# Side-chain requirements of a minibinder against N-formylglutamate amidohydrolase

The starting design was a 72-residue minibinder that lay with a helix and a strand against N-formylglutamate amidohydrolase from Bacteroidota. All structures and binding effects were computed, not measured.

Target sequence: MKNLLLHIPHSSTLIPLIEGYCVSEDQLDQEILRLTDWYTDDLFENELDCSIKAPFSRIFCDTERFSEDSQEVMAPFGMGVLYEKTDAGATLRQVSAPLRERILNEYYWKHHHQFTDKVKTQLAQFDCATIVDCHSFPNIPLQRSLDRSPFRPDFNIGTDAFHTPQKFIDASVSFFKEKGFSLGVDTPYSGSIVPLAFYQKEKKVQSIMLEINRALYLKDSSNEKSDRYGEIKEIVQEYLFMIRRAL

Starting design: MKKKVIVRVDAWLRDPEGKIRKYELEFELEADESYKPNSPPDAEILYSLAEQLQKKLSKYPNLTRAIVTSLE

The predicted pose of the binder on its target:
Amino acid sequence: MKNLLLHIPHSSTLIPLIEGYCVSEDQLDQEILRLTDWYTDDLFENELDCSIKAPFSRIFCDTERFSEDSQEVMAPFGMGVLYEKTDAGATLRQVSAPLRERILNEYYWKHHHQFTDKVKTQLAQFDCATIVDCHSFPNIPLQRSLDRSPFRPDFNIGTDAFHTPQKFIDASVSFFKEKGFSLGVDTPYSGSIVPLAFYQKEKKVQSIMLEINRALYLKDSSNEKSDRYGEIKEIVQEYLFMIRRAL
Amino acid sequence: MKKKVIVRVDAWLRDPEGKIRKYELEFELEADESYKPNSPPDAEILYSLAEQLQKKLSKYPNLTRAIVTSLE
Repeated sequence: MKNLLLHIPHSSTLIPLIEGYCVSEDQLDQEILRLTDWYTDDLFENELDCSIKAPFSRIFCDTERFSEDSQEVMAPFGMGVLYEKTDAGATLRQVSAPLRERILNEYYWKHHHQFTDKVKTQLAQFDCATIVDCHSFPNIPLQRSLDRSPFRPDFNIGTDAFHTPQKFIDASVSFFKEKGFSLGVDTPYSGSIVPLAFYQKEKKVQSIMLEINRALYLKDSSNEKSDRYGEIKEIVQEYLFMIRRAL
Repeated sequence: MKKKVIVRVDAWLRDPEGKIRKYELEFELEADESYKPNSPPDAEILYSLAEQLQKKLSKYPNLTRAIVTSLE
């Protein structure tokens, strides 16, 4: 039976190396709270689908960014591959050239190598690979957000013109409408990850991003699960079932 | 053959009253026999050890932050 590859880049709070961080413990805790896609590993993972997770916090190394800051739109805001600024714009971490090289070589590229290998395995097994890029977002936009609209949907799908089949988009719209949830399509967040080896080259690699508004499953701007957590997890799992059936 | 690696972690957990408290945790993880931890003063963890550590840490509800402090 064909399954999905769940890409879960932002659920961890682990900092493997503390070198260079220069904020107080309280400031570090606030950045982690603000930036972690809390529980996206639990919300998305299941026994049928394969997953790959970044086993470290995005504030240590954000595996979804381009490795070259000149190519990364978020890098000027201190949110490139190696975060350097807080949401308020203060210095979070001073990253020397040796530290940067070490983190990219031992964490960033290791993650992407594993991701590429998992896609190759699915291509060999099923003659296709289907990535669900698993995220959540805050209801209140970050100060550095590119889209600062005060209205945010319950869910957001992100798409890629080459890699996201229209049938997944249409099915997603119908699913969330039927369930009574608002859905943004490429709003507030657009795109879906595909390993560089296949990007815009291999149509058999399919990708769609699902973003969950954290207000649906967390209490009041915290990392504590709300009373709706179980309901939202069930909705996410039904969504994955729907995508899996559309393969 | 795998060899044992002892990884020490500072972990911040939210208690039932909402207060964040720091704990020093220790985990026995497995590495390839060729693995050699870096010498002090900086702790360094391999990606594969970070994966194992994250799995162990996922069992701590309300974890807010974790930092690797030593490897042996």

On the binder's helix, Y47 sat in a pocket formed by target P55, F56, Y107, K110, H111 and Q114. On its third strand, A66 and V68 made backbone hydrogen bonds with target I15, while R65 formed salt bridges with an acidic patch at target E25 and D29.

## The helix face and its flanks

The first variant, A50E/L63R, was strongly disfavored by the calculation. Binder A50 had rested against target P55, whereas binder L63 only grazed the surface. No reliable pose emerged. A charged glutamate may have fitted poorly in the space left for alanine, although the two substitutions were not separated.

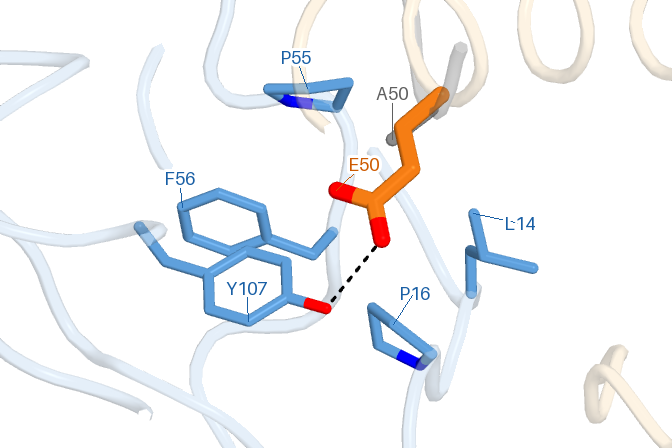
Binder A50E near target L14, P16, P55, F56 and Y107, with the old side chain in gray, the new one in orange and target residues in blue. In every panel, a dashed line is a polar contact in that particular model; the discussion ignores those that don't recur across predictions.

With R14P/L57A, computed binding went down. Binder R14 had hydrogen-bonded to target N223 and formed a salt bridge with target E224, while binder L57 lightly touched target L14. The variant could not be placed with confidence. Proline lacks arginine's charge and tends to disrupt strands, either of which could have contributed.

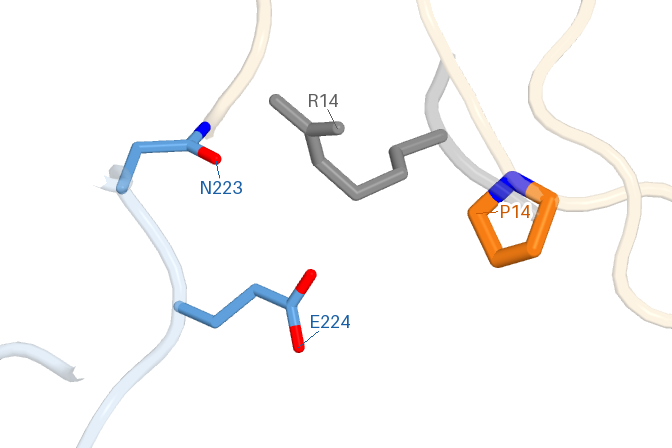
Binder R14P, overlaid on the earlier pose, beside target N223 and E224.

A43F/T64Y was also disfavored. Both positions had been marginal to the interface, but the binder now adopted a different pose. Its F43 lay against target M74, M79 and residues 144–146, and its Y64 contacted target D69, R100 and E101. The added rings apparently suited another surface without compensating for the original interface.

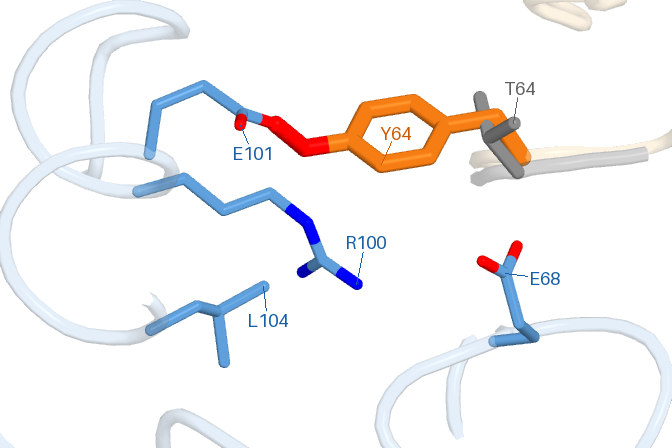
Binder T64Y near target E68, R100, E101 and L104, with the old binder overlaid on the new pose.

## The P55 pocket and neighboring contacts

Computed binding fell sharply for Y47S/R65N. Serine removed the ring that had filled the pocket and hydrogen-bonded to target H111, and asparagine removed the charge facing target E25 and D29. No dependable pose was obtained, and either loss might have been responsible.

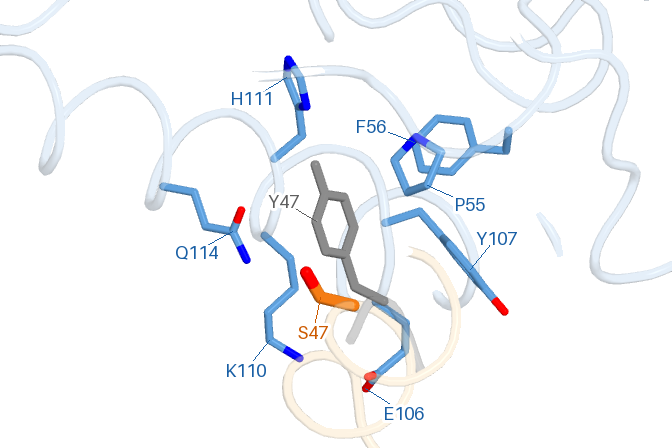
Binder Y47S, superposed on the earlier pose, among target P55, F56, Y107, K110, H111 and Q114.

K36S/Y47F left computed binding essentially unchanged and was not retained. Neither side chain at binder position 36 made steady contact. Binder F47 lost the hydrogen bond to target H111 but touched all six pocket residues, while nearby helix contacts shifted toward target E106 and K110. This suggested that the ring mattered more than its hydroxyl.

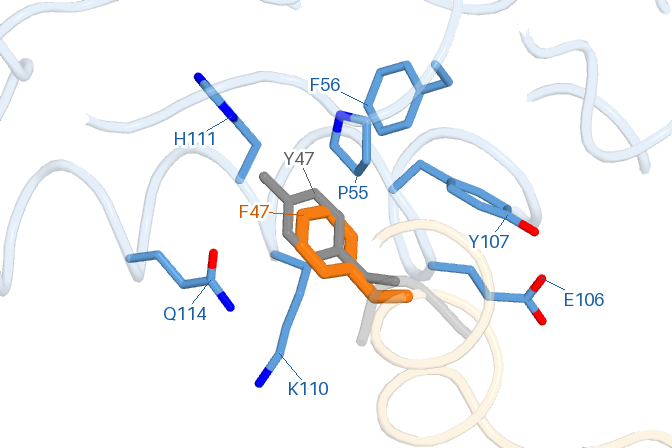
Binder Y47F among target P55, F56, Y107, K110, H111 and Q114.

The calculation strongly disfavored Y47L/Q54L. Leucine replaced both the binder's pocket ring and the glutamine that had hydrogen-bonded to target S12, and no convincing pose remained. Hydrophobic character alone appeared insufficient at one or both positions.

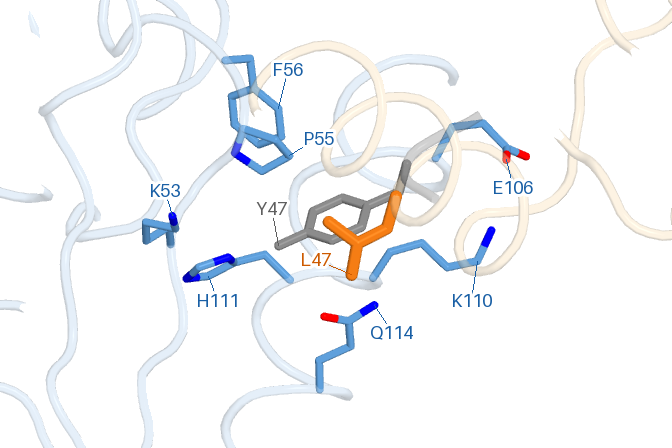
Binder Y47L, overlaid on the earlier pose, near target P55, F56, K110, H111 and Q114.

I20W/I45V made no appreciable difference to predicted binding and was set aside. Binder position 20 went from no steady contact to brushing target D29. Binder V45 lost the packing against target P16 and the backbone hydrogen bond to target Y107, implying that these contacts were dispensable or offset by new packing elsewhere.

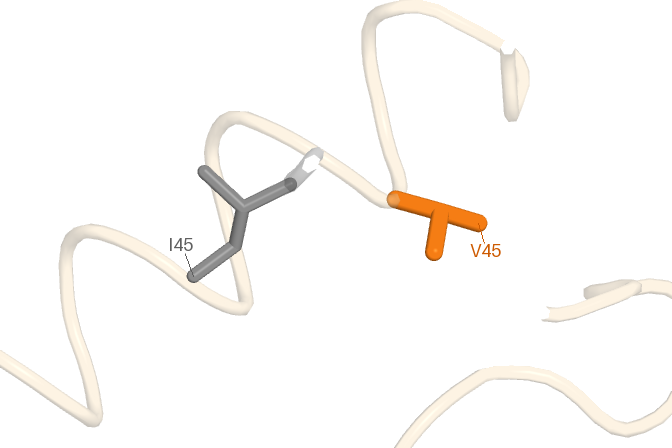
Binder I45V, with the old binder overlaid on the new pose and no target residue close enough to be drawn.

Y47T alone lowered computed binding greatly. Where tyrosine had spanned the pocket, threonine gave no reliable pose. This variant isolated binder position 47 and suggested that a short, branched side chain, even one bearing a hydroxyl, could not replace the ring's broad packing surface.

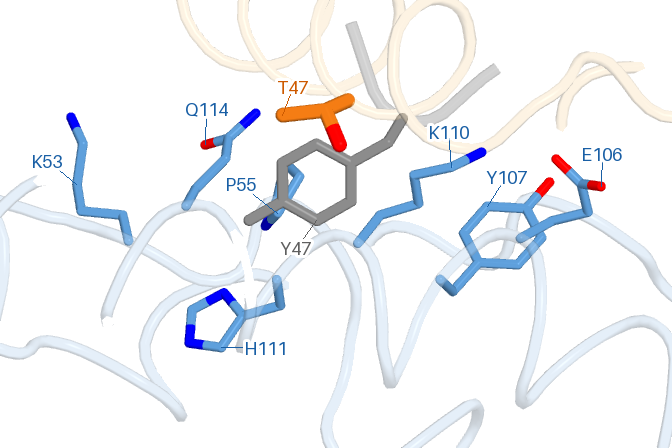
Binder Y47T, superposed on the earlier pose, near target P55, Y107, K110, H111 and Q114.

## The target's L14–I18 loop and acidic patch

L53F/I67M was heavily disfavored by the calculation. Binder L53 had rested on target L14, and binder I67 on target I15 and I18. Although both replacements were hydrophobic, the variant's position was uncertain. Side-chain shape may therefore have mattered beside the backbone pairing, but neither substitution could be singled out.

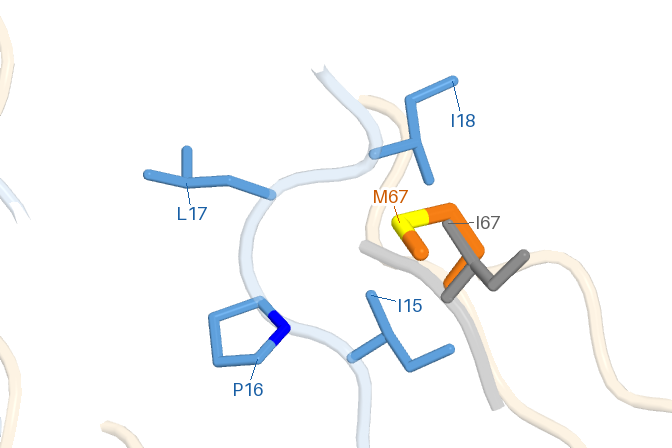
Binder I67M, overlaid on the earlier pose, beside target I15, P16, L17 and I18.

With W12R, computed binding went up substantially, and this variant replaced the starting sequence as the best design so far. The binder's tryptophan had only skimmed target E25, whereas arginine packed against it and formed salt bridges with target E25 and D29. A long, positive side chain plausibly complemented these carboxylates. The gain came despite the loss of the salt bridge between binder R14 and target E224, and a close approach of binder D10 to the like-charged target E25.

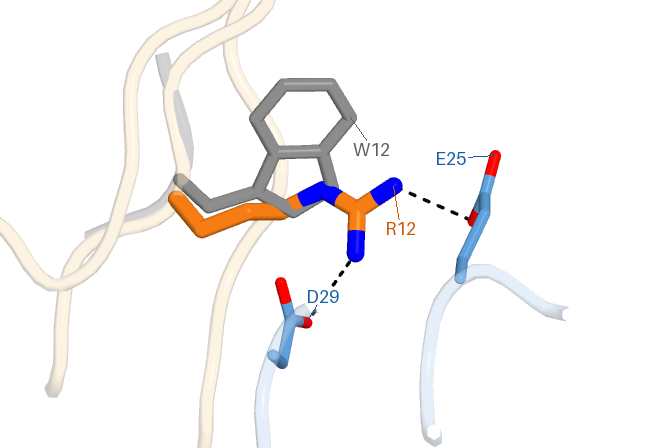
Binder W12R beside target E25 and D29.

## The helix and third strand together

On the W12R background, Y47W/A66M was strongly disfavored. Binder W47 stayed in the pocket but lost both packing and hydrogen bonding with target H111. Binder M66 gained side-chain contact with target T13 and L14, but of the backbone bonds that alanine had made to target T13 and I15, it kept only the latter. Binder L53 also left target L14. Extra bulk at either position may have disturbed the fit.

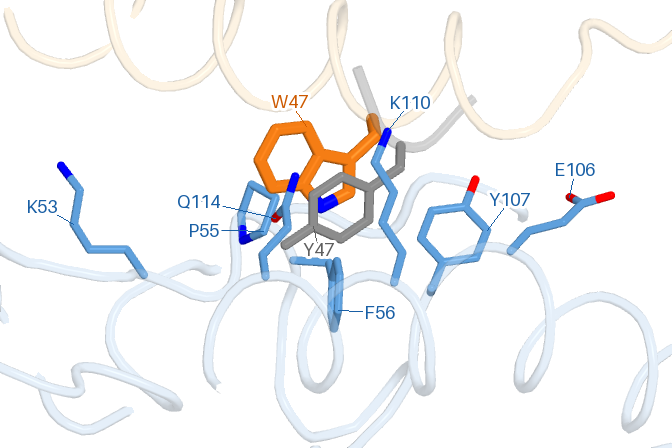
Binder Y47W among target P55, F56, Y107, K110 and Q114.

A43K/Q54L likewise produced a large drop in computed binding. Binder A43 had packed against target E106, whereas lysine merely grazed target P16. Binder L54 touched target K53 and P55 but could not reproduce glutamine's hydrogen bond to target S12. Both variants containing Q54L thus fared poorly, consistent with a role for that bond, though neither isolated it.

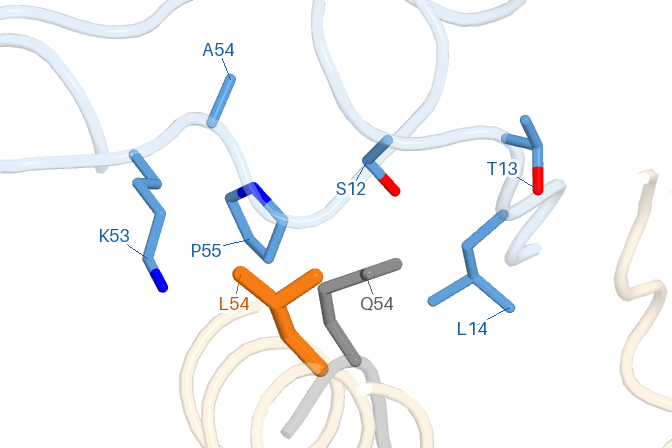
Binder Q54L near target S12, T13, L14, K53 and P55.

Y47F/T64V was favored by the calculation, and both substitutions joined W12R in the best design so far. Binder F47 gave up the hydrogen bond to target H111 but contacted target Y107, which tyrosine had not packed against in this background. Binder V64 packed against target D29 and L33, where threonine had been peripheral to the interface. Binder R12 also gained a salt bridge to target D26, and binder R14 recovered its bridge to target E224. The earlier neutral result with K36S/Y47F pointed tentatively to valine's added packing, but the backgrounds differed and T64V was never tested alone.

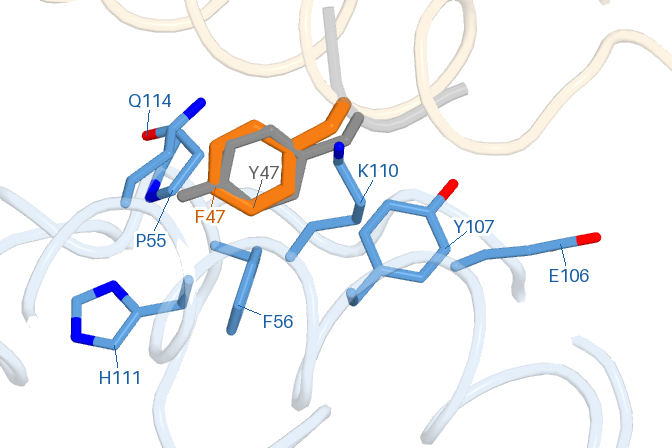
Binder Y47F in the variant with T64V, among target P55, F56, Y107, K110, H111 and Q114.

Computed binding held level with I67V/V68I, which was not carried forward. The shorter binder V67 kept contact with target I18 but lost target I15, against which binder R65 now packed. Binder I68 preserved the backbone bond to target I15 and the packing against target P16. Exchanges between these similar, strand-favoring residues seemed to be tolerated.

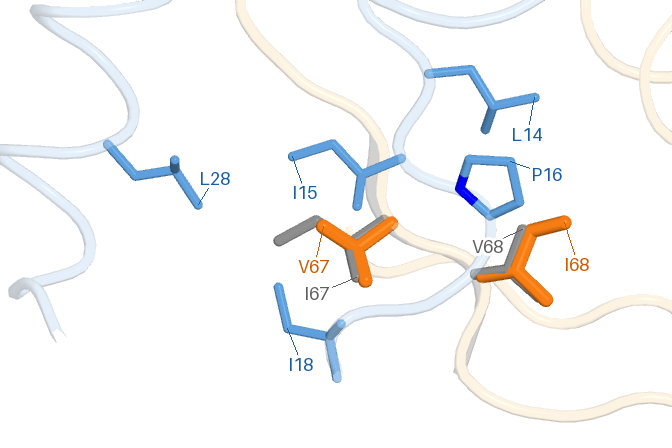
Binder I67V/V68I beside target L14, I15, P16, I18 and L28.

## The polar rim beside the helix

E51Q/S58R raised computed binding, and both substitutions were kept. Binder Q51 still lay against target P55 and added a hydrogen bond to target Q114. Binder S58 had made no steady contact, whereas arginine formed salt bridges with target D41 and E45, despite the nearby positive charge of target K53. Binder V64 also gained a backbone hydrogen bond to target T13. The amide's ability to donate a hydrogen bond and arginine's reach toward a second acidic patch could both have helped.

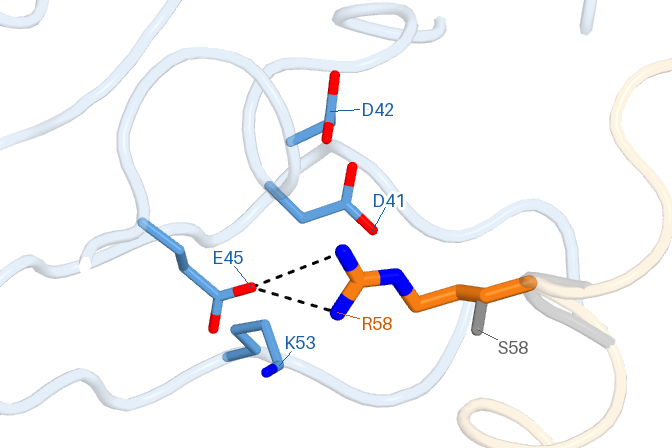
Binder S58R near target D41, D42, E45 and K53.

## The interface as a whole

The best design overall carried W12R/Y47F/E51Q/S58R/T64V, and its predicted binding was far better than that of the starting design.

Final design: MKKKVIVRVDARLRDPEGKIRKYELEFELEADESYKPNSPPDAEILFSLAQQLQKKLRKYPNLVRAIVTSLE

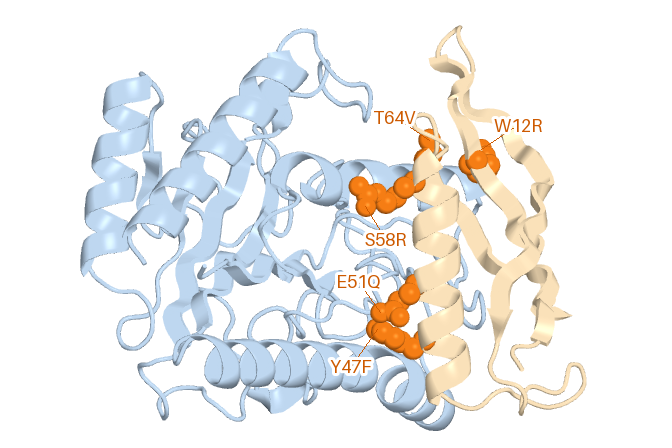
The final complex, with the target in pale blue, the binder in pale orange and side chains that differ from the start as orange spheres.

The predictions favored a binder with phenylalanine or tyrosine at position 47, seated in the target's P55 pocket, and a strand whose residues 66 and 68 paired with the backbone around target I15. Around this core they favored positive charge facing acidic surfaces: binder R12 and R65 toward target E25 and D29, and binder R58, introduced together with Q51, toward target D41 and E45. The preferred binder also had small alanines at 50 and 66, glutamine at 54 facing target S12, arginine at 14, and branched aliphatic residues at 53, 64, 67 and 68.

The calculations argued most directly against threonine at binder position 47. Paired substitutions also counted, less conclusively, against serine, leucine or tryptophan there, against bulkier residues at 43, 50, 53 and 66 or tyrosine at 64, and against removing the polar contacts of binder R14, Q54 and R65.